Nanobody edits against a DUF5689 domain-containing protein

The target is a DUF5689 domain-containing protein from Flavobacterium.

Target sequence: MKTIKSILKLLILTLAFTTVSCDDEPVDPALDLNAGNSSNSLFTAKIDGTNFVAAQTIGDFSETALGDQLIISGLTNNGKSISLQIINPSVGTFPASTESSNLSLLQYFDTAMGSINGAFSSFNPLTSTSIGTITITNFDRTNDKVSGTFSFSAYNISNSTTKLVTEGVFTNVEFDNQVD

Starting nanobody, numbered sequentially: QVQLVESGGGLVQAGDSLRLSCAASGRISLGAAVAWFRQAPGKEREFVAAIYVPFGITYYADSVRGRFTISKDNAKNTVNLRMNSLKSEDTAIYYCAAQLFFLPWGIYKPEDYHYWGQGTQVTVSS

Computed backbone of the complex, before any changes:
Amino acid sequence: MKTIKSILKLLILTLAFTTVSCDDEPVDPALDLNAGNSSNSLFTAKIDGTNFVAAQTIGDFSETALGDQLIISGLTNNGKSISLQIINPSVGTFPASTESSNLSLLQYFDTAMGSINGAFSSFNPLTSTSIGTITITNFDRTNDKVSGTFSFSAYNISNSTTKLVTEGVFTNVEFDNQVD
Amino acid sequence: QVQLVESGGGLVQAGDSLRLSCAASGRISLGAAVAWFRQAPGKEREFVAAIYVPFGITYYADSVRGRFTISKDNAKNTVNLRMNSLKSEDTAIYYCAAQLFFLPWGIYKPEDYHYWGQGTQVTVSS
């Protein structure tokens, strides 16, 4: 039940996301602080110094074979998104890692660049290294909300480019809780 | 353990359509990628199509582009492969696979998928 409702919201957002024009008029982040799925939620960062302000946030907390997985995403109205993935989350600091016991992955997407050329990850498969950190400052299992910070070097293997994602903040992001 | 289960395979004639479905036992995060691979007798497993579930981004092998459509059915929590204009060359065991975490440049690589189904046979007679 809860998963289906969250999936429907995500699917609707994805469809709206894919219809955004490739013309690059930045949205003023201060004017859109309350847009999105969750009142009072915030998801912001800088991409190579340019503001990223999510219009919508999505959170999911569910069981996987690797453990309990938290996914937190922020989506803009102009086809950009950031997704954070943490296995067995808690309050604390999680260096980016693709180790199955310590998985923490940060990703940036820009659909205007295409599905492969627009995908960037904290993981660099050529060097087998990850550069980034997620810090969870509040993990409210009673109200299903999470807050924290993040930063990472976002690498794209297809065009060998890197984007620097800094000053990442998420505040009171609701997640669809399917654990227990 | 999480188990992926494929259904919808069978024997059809060239030019026919089929719909394959992939479901998971237990709870699977929908922040992951789901793909179909296929393996014909005596050949290696090859990529067919994939979908990155959160944003609906789709990927197709050149041999199936325009004939096959991958989609997510959120109400049933399934990933489906609609196969139109089937050819004898499409005869294979079709496998569903999932990435627990998204590896966009690994989308075509079987070794970058963490869960696999047991496969469903599709046979296209001329």

All structures and outcomes here are computed predictions, and none has been measured in the laboratory.

The first trial changes binder Leu30 to Tyr, Leu100 to Ile and Trp105 to Arg. In CDR1, Leu30 has no stable partner; in CDR3, Leu100 meets target Leu66 and Gln85, and Trp105 lies against target Ser121, Pro125 and Ile157. The modelled interface deteriorates sharply, leaving no reliable placement. A charge on Trp105's largely nonpolar patch may be costly, although the edits cannot be separated.

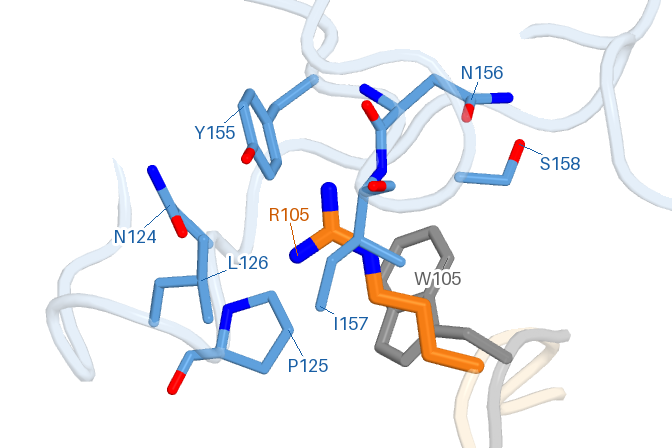
Trp105 to Arg, overlaid on the earlier pose near target Pro125 and Ile157, with the old side chain gray, the new orange and target residues blue. Dashes in these pictures mark polar contacts in a single prediction; the description keeps to bonds found in a majority of the models.

The next trial changes Phe55 to Ser in CDR2 and Tyr115 to Asn in CDR3. Phe55 rests on target Leu75, Ser81 and Phe109, and Tyr115 on target Ala65. The prediction is essentially unchanged, and neither edit is kept. Both positions lose most of their contact, but the binder shifts and its Ile57 reaches target Thr111, perhaps compensating.

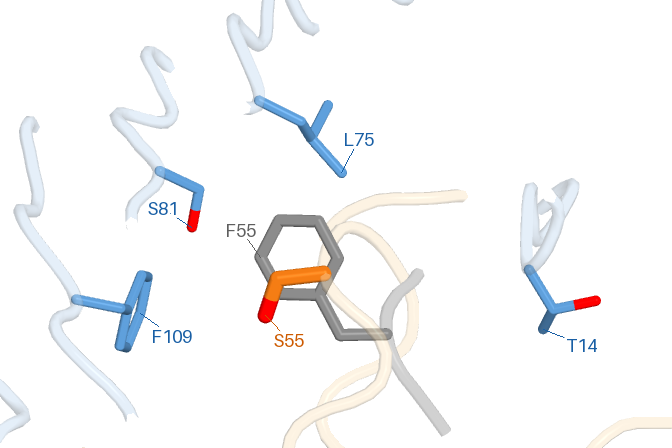
Phe55 to Ser, with target Leu75, Ser81 and Phe109.

Arg27 to Asn in CDR1 is paired with Phe101 to Met in CDR3. Arg27 grazes target Glu63 and Gln178, while Phe101 sits against target Leu103 and Leu105. The pair is computed to be unfavorable. No dependable pose emerges, possibly because flexible methionine covers the leucines less well than a ring.

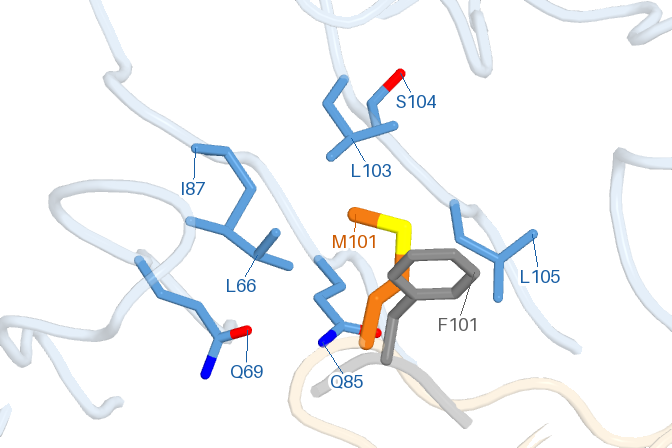
Phe101 to Met, with target Leu103 and Leu105.

Tyr52 to Gln and Trp105 to Phe follow. Tyr52, in CDR2, touches target Phe109, and Trp105 covers the patch around target Pro125. A large predicted loss results, with the binder's position uncertain. Both edits remove aromatic surface, and either could be responsible.

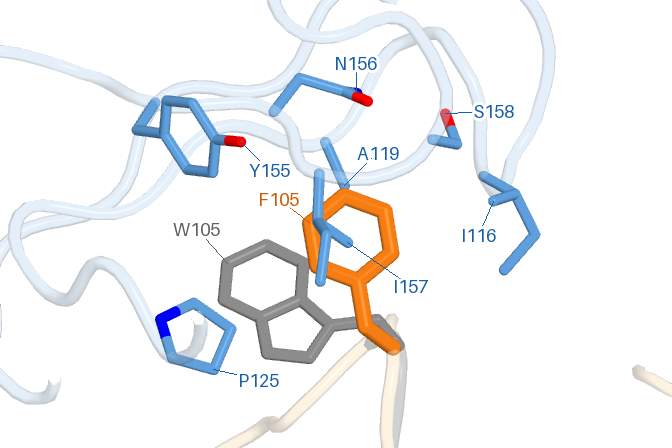
Trp105 to Phe, overlaid on the earlier pose near target Pro125 and Ile157.

The fifth trial combines Leu30 to Ser, Gly56 to Glu and Pro104 to Ile. Only Pro104, in CDR3, has a steady partner, target Ala119. The modelled interface improves, making this the best design so far. Ile104 retains that contact and adds a backbone hydrogen bond to target Gln107, plausibly helped by the amide hydrogen that proline lacks. Ser30 brushes target Asp60, Glu56 stays uninvolved, and a shift lets binder Arg27 form a salt bridge with Asp60. No single edit can take the credit.

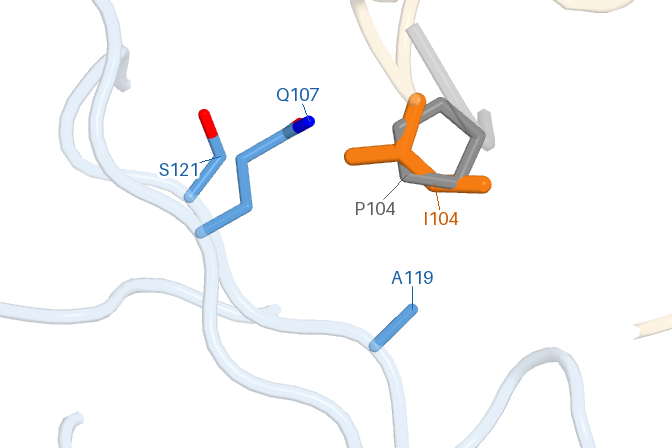
Pro104 to Ile, with target Gln107, Ala119 and Ser121.

On this new background come Tyr59 to Asp, Tyr108 to Phe and Tyr115 to Trp. Tyr59, in CDR2, lies on target Ser115 and Ile116; the CDR3 tyrosines 108 and 115 only skim target Ile116 and Ala65, respectively. The combination is computed to be highly unfavorable and yields no trustworthy pose. A carboxylate against Ile116 is a plausible cause.

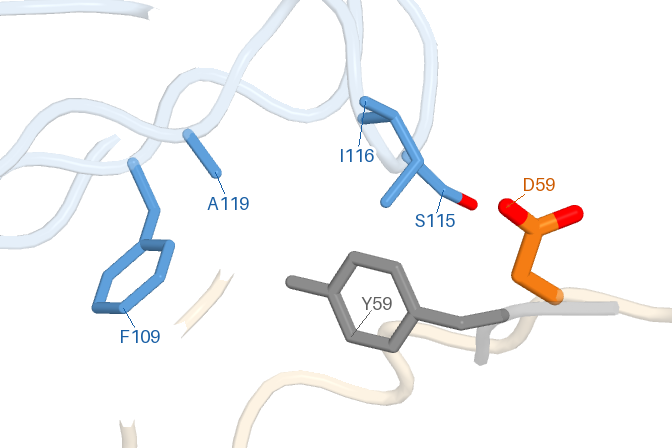
Tyr59 to Asp, with target Ser115 and Ile116.

Another trial joins Ile57 to Val with Tyr59 to Asn. Ile57 contacts target Phe109, Thr111 and Ser115, next to Tyr59's site on target Ile116. The predicted loss is large, and the binder cannot be placed with confidence. Both edits reduce the nonpolar surface that CDR2 offers.

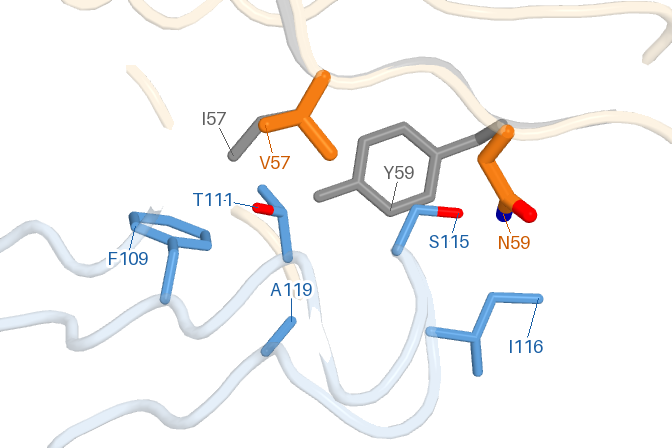
Tyr59 to Asn and Ile57 to Val, overlaid on the earlier pose near target Phe109, Ser115 and Ile116.

Tyr59 to Asn is then tried alone, replacing the ring on target Ser115 and Ile116. The modelled interface deteriorates severely. The binder moves, leaving Asn59 only faintly touching target Leu13. This edit could therefore account for the preceding result, probably because a short polar side chain covers Ile116 poorly.

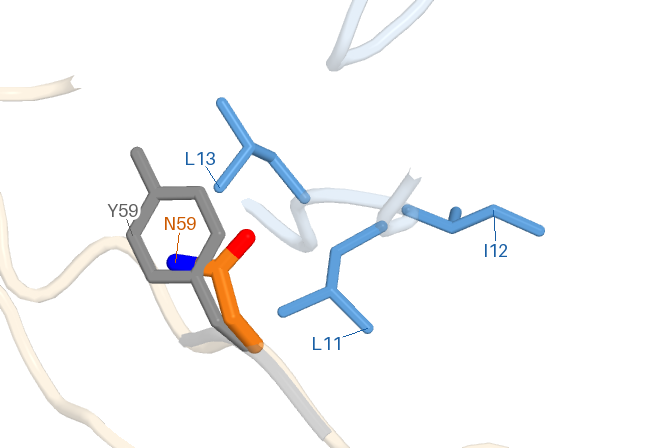
Tyr59 to Asn, with the old binder overlaid on the new pose near target Leu11, Ile12 and Leu13.

Ser30 to Glu alters a residue in light contact with target Ile58, Asp60 and Ile71. It is computed to be strongly unfavorable, with no settled pose. Repulsion from Asp60 is a likely reason, perhaps compounded by crowding.

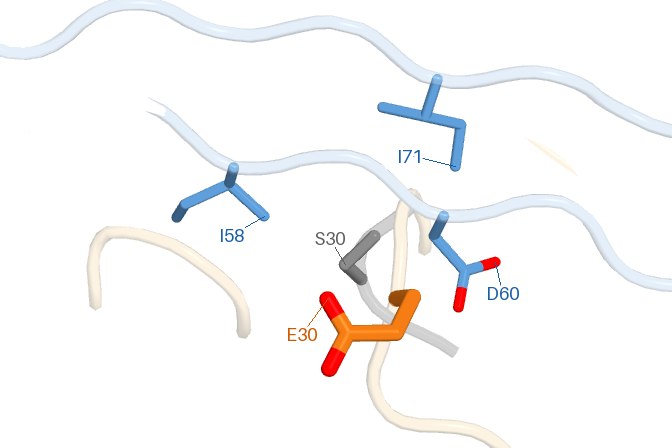
Ser30 to Glu, overlaid on the earlier pose near target Ile58, Asp60 and Ile71.

Phe55 to Ile replaces a ring that now spans target Ser73, Leu75, Ser81, Ser83 and Phe109. The predicted gain is large, and the edit joins the best design so far. Ile55 keeps only the nonpolar partners, Leu75 and Phe109, while binder Tyr52 settles onto target Ser83. A compact hydrophobic side chain may let the loop seat better on these strands.

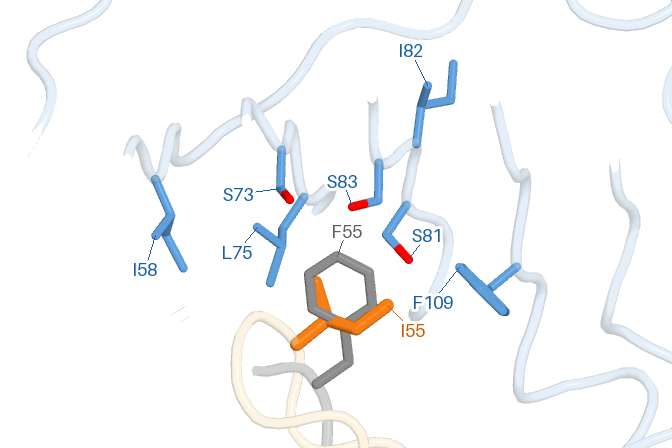
Phe55 to Ile, with target Leu75, Ser83 and Phe109.

Ile104 to Phe enlarges a residue that touches target Ala119 and hydrogen-bonds through its backbone to target Gln107. The modelled interface deteriorates. Phe104 reaches target Phe120 but loses Gln107, suggesting that its bulk displaces the loop.

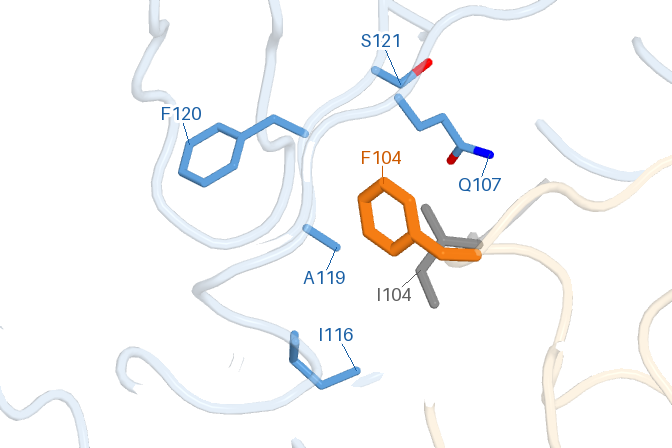
Ile104 to Phe, with the old binder overlaid on the new pose near target Gln107, Ala119 and Phe120.

Ile55 to Gly removes the side chain resting on target Leu75 and Phe109. This brings a predicted loss. Gly55 scarcely reaches Leu75, and binder Tyr52 leaves target Ser83. Isoleucine's advantage thus seems to involve its own packing as well as its modest size.

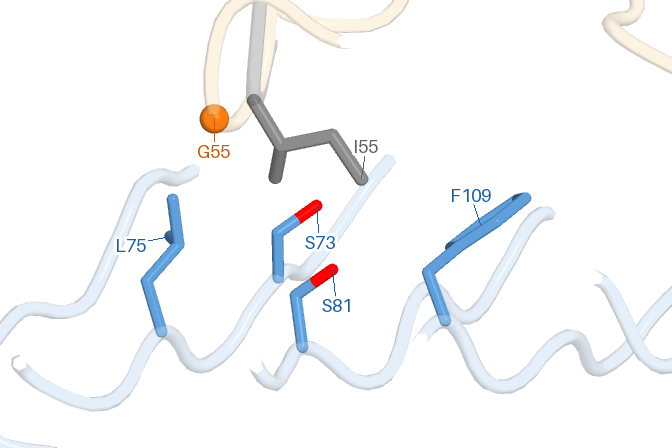
Ile55 to Gly, with target Leu75 and Phe109.

Tyr59 to Ile is combined with Leu103 to Gln in CDR3. Tyr59 contacts target Ser115 and Ile116, and binder Leu103 contacts target Leu105 and Phe123. The pair is computed to be favorable and is carried forward. Ile59 holds Ile116, Gln103 keeps both partners, and binder Trp105 trades a hydrogen bond to the backbone of target Phe123 for one to that of Tyr155. Each edit's share is unknown, but position 59 appears to need nonpolar character more than a ring.

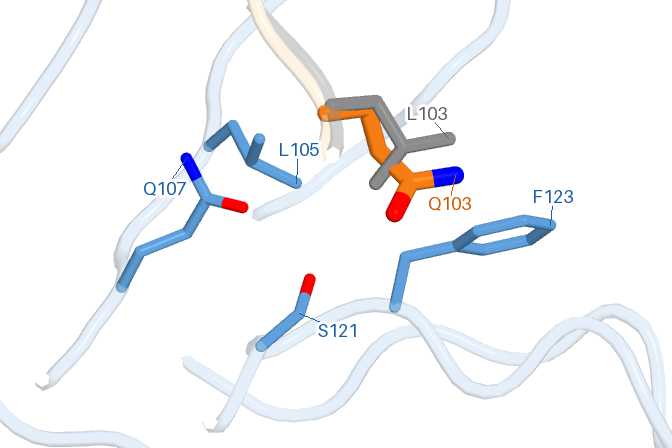
Leu103 to Gln, with target Leu105 and Phe123.

Arg27 to Gln and Gly31 to Asn both alter CDR1. Arg27 now hydrogen-bonds to target Gln178, and Gly31 lies lightly against target Gln69 and Ile71. The modelled interface deteriorates greatly. Gln27 hardly reaches Gln178, Asn31 finds no lasting partner, and binder Phe102 loses its backbone bond to target Gln107. Shorter reach at 27 or added bulk at 31 may unseat the binder.

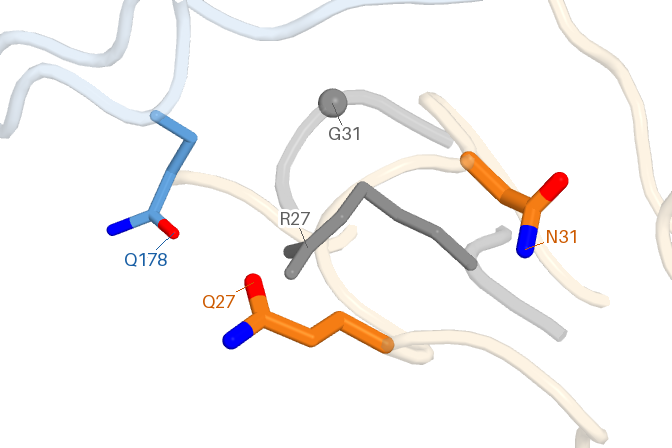
Arg27 to Gln and Gly31 to Asn, with the old binder overlaid on the new pose near target Gln178.

Ser30 to Ala accompanies Phe101 to Tyr. Ser30 now hydrogen-bonds to target Asp60, while Phe101 nestles among target Gln85, Ile87, Leu103, Ser104 and Leu105. The outcome is a predicted loss. Ala30 touches Asp60 without bonding, and Tyr101 keeps the leucines but leaves Gln85, Ile87 and Ser104 for target Leu66. Either the missing hydroxyl or the added one could be the cause.

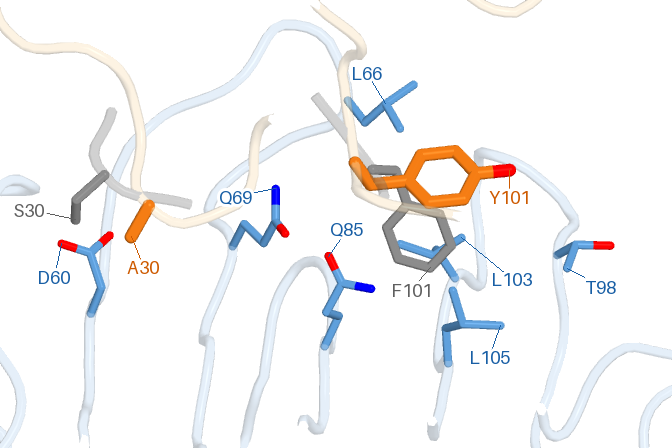
Phe101 to Tyr and Ser30 to Ala, with target Asp60, Leu66, Leu103 and Leu105.

A further trial makes Ile55 to Tyr, Phe102 to Thr and Trp105 to Phe. Ile55 and Phe102 share target Phe109, Phe102 bonds through its backbone to target Gln85 and Gln107, and Trp105 lies by target Pro125, Tyr155 and Ile157. The set is computed to be very unfavorable, and no reliable pose remains. Restored bulk at 55, the lost ring at 102 and the lost indole hydrogen bond at 105 may all contribute.

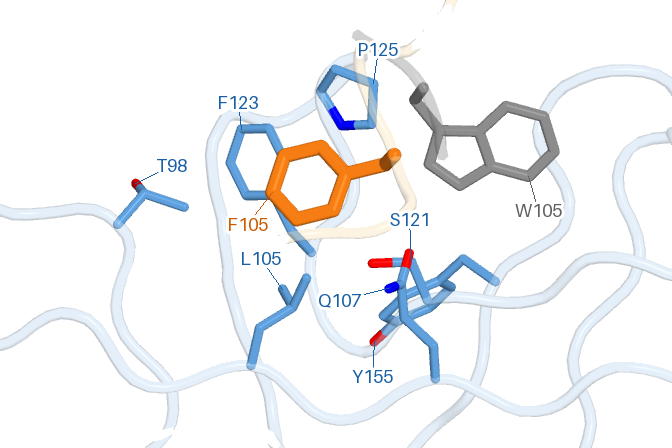
Trp105 to Phe, overlaid on the earlier pose near target Phe123, Pro125 and Tyr155.

The best design overall carries Leu30 to Ser, Phe55 to Ile, Gly56 to Glu, Tyr59 to Ile, Leu103 to Gln and Pro104 to Ile. Its interface is confidently modelled and represents a large predicted gain over the start.

Final sequence: QVQLVESGGGLVQAGDSLRLSCAASGRISSGAAVAWFRQAPGKEREFVAAIYVPIEITIYADSVRGRFTISKDNAKNTVNLRMNSLKSEDTAIYYCAAQLFFQIWGIYKPEDYHYWGQGTQVTVSS

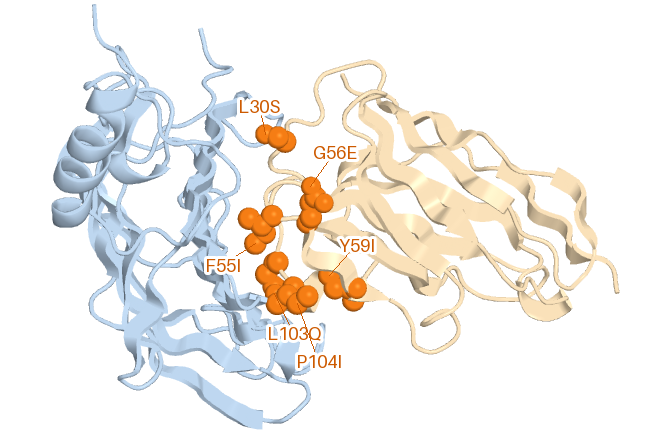
The final complex, with the target pale blue, the binder pale orange and side chains that differ from the start as orange spheres.

The predictions favor a binder whose CDR3 sets Phe101 against target Leu103 and Leu105, Phe102 against target Phe109, and Trp105 against target Pro125 and Ile157, although these aromatic residues were only replaced alongside other edits. Backbone hydrogen bonds to target Gln85 and Gln107 appear to steady that loop, with isoleucine preferred to phenylalanine at binder position 104. In CDR2, they favor isoleucine at 55 for target Leu75 and Phe109, and nonpolar surface at 59 for target Ile116. In CDR1, serine at 30 suits target Asp60, with weaker evidence for keeping Arg27 and Gly31. The clearest things to avoid are glutamate at 30, a short polar residue at 59, a bulky ring at 104, and either phenylalanine or glycine in place of isoleucine at 55.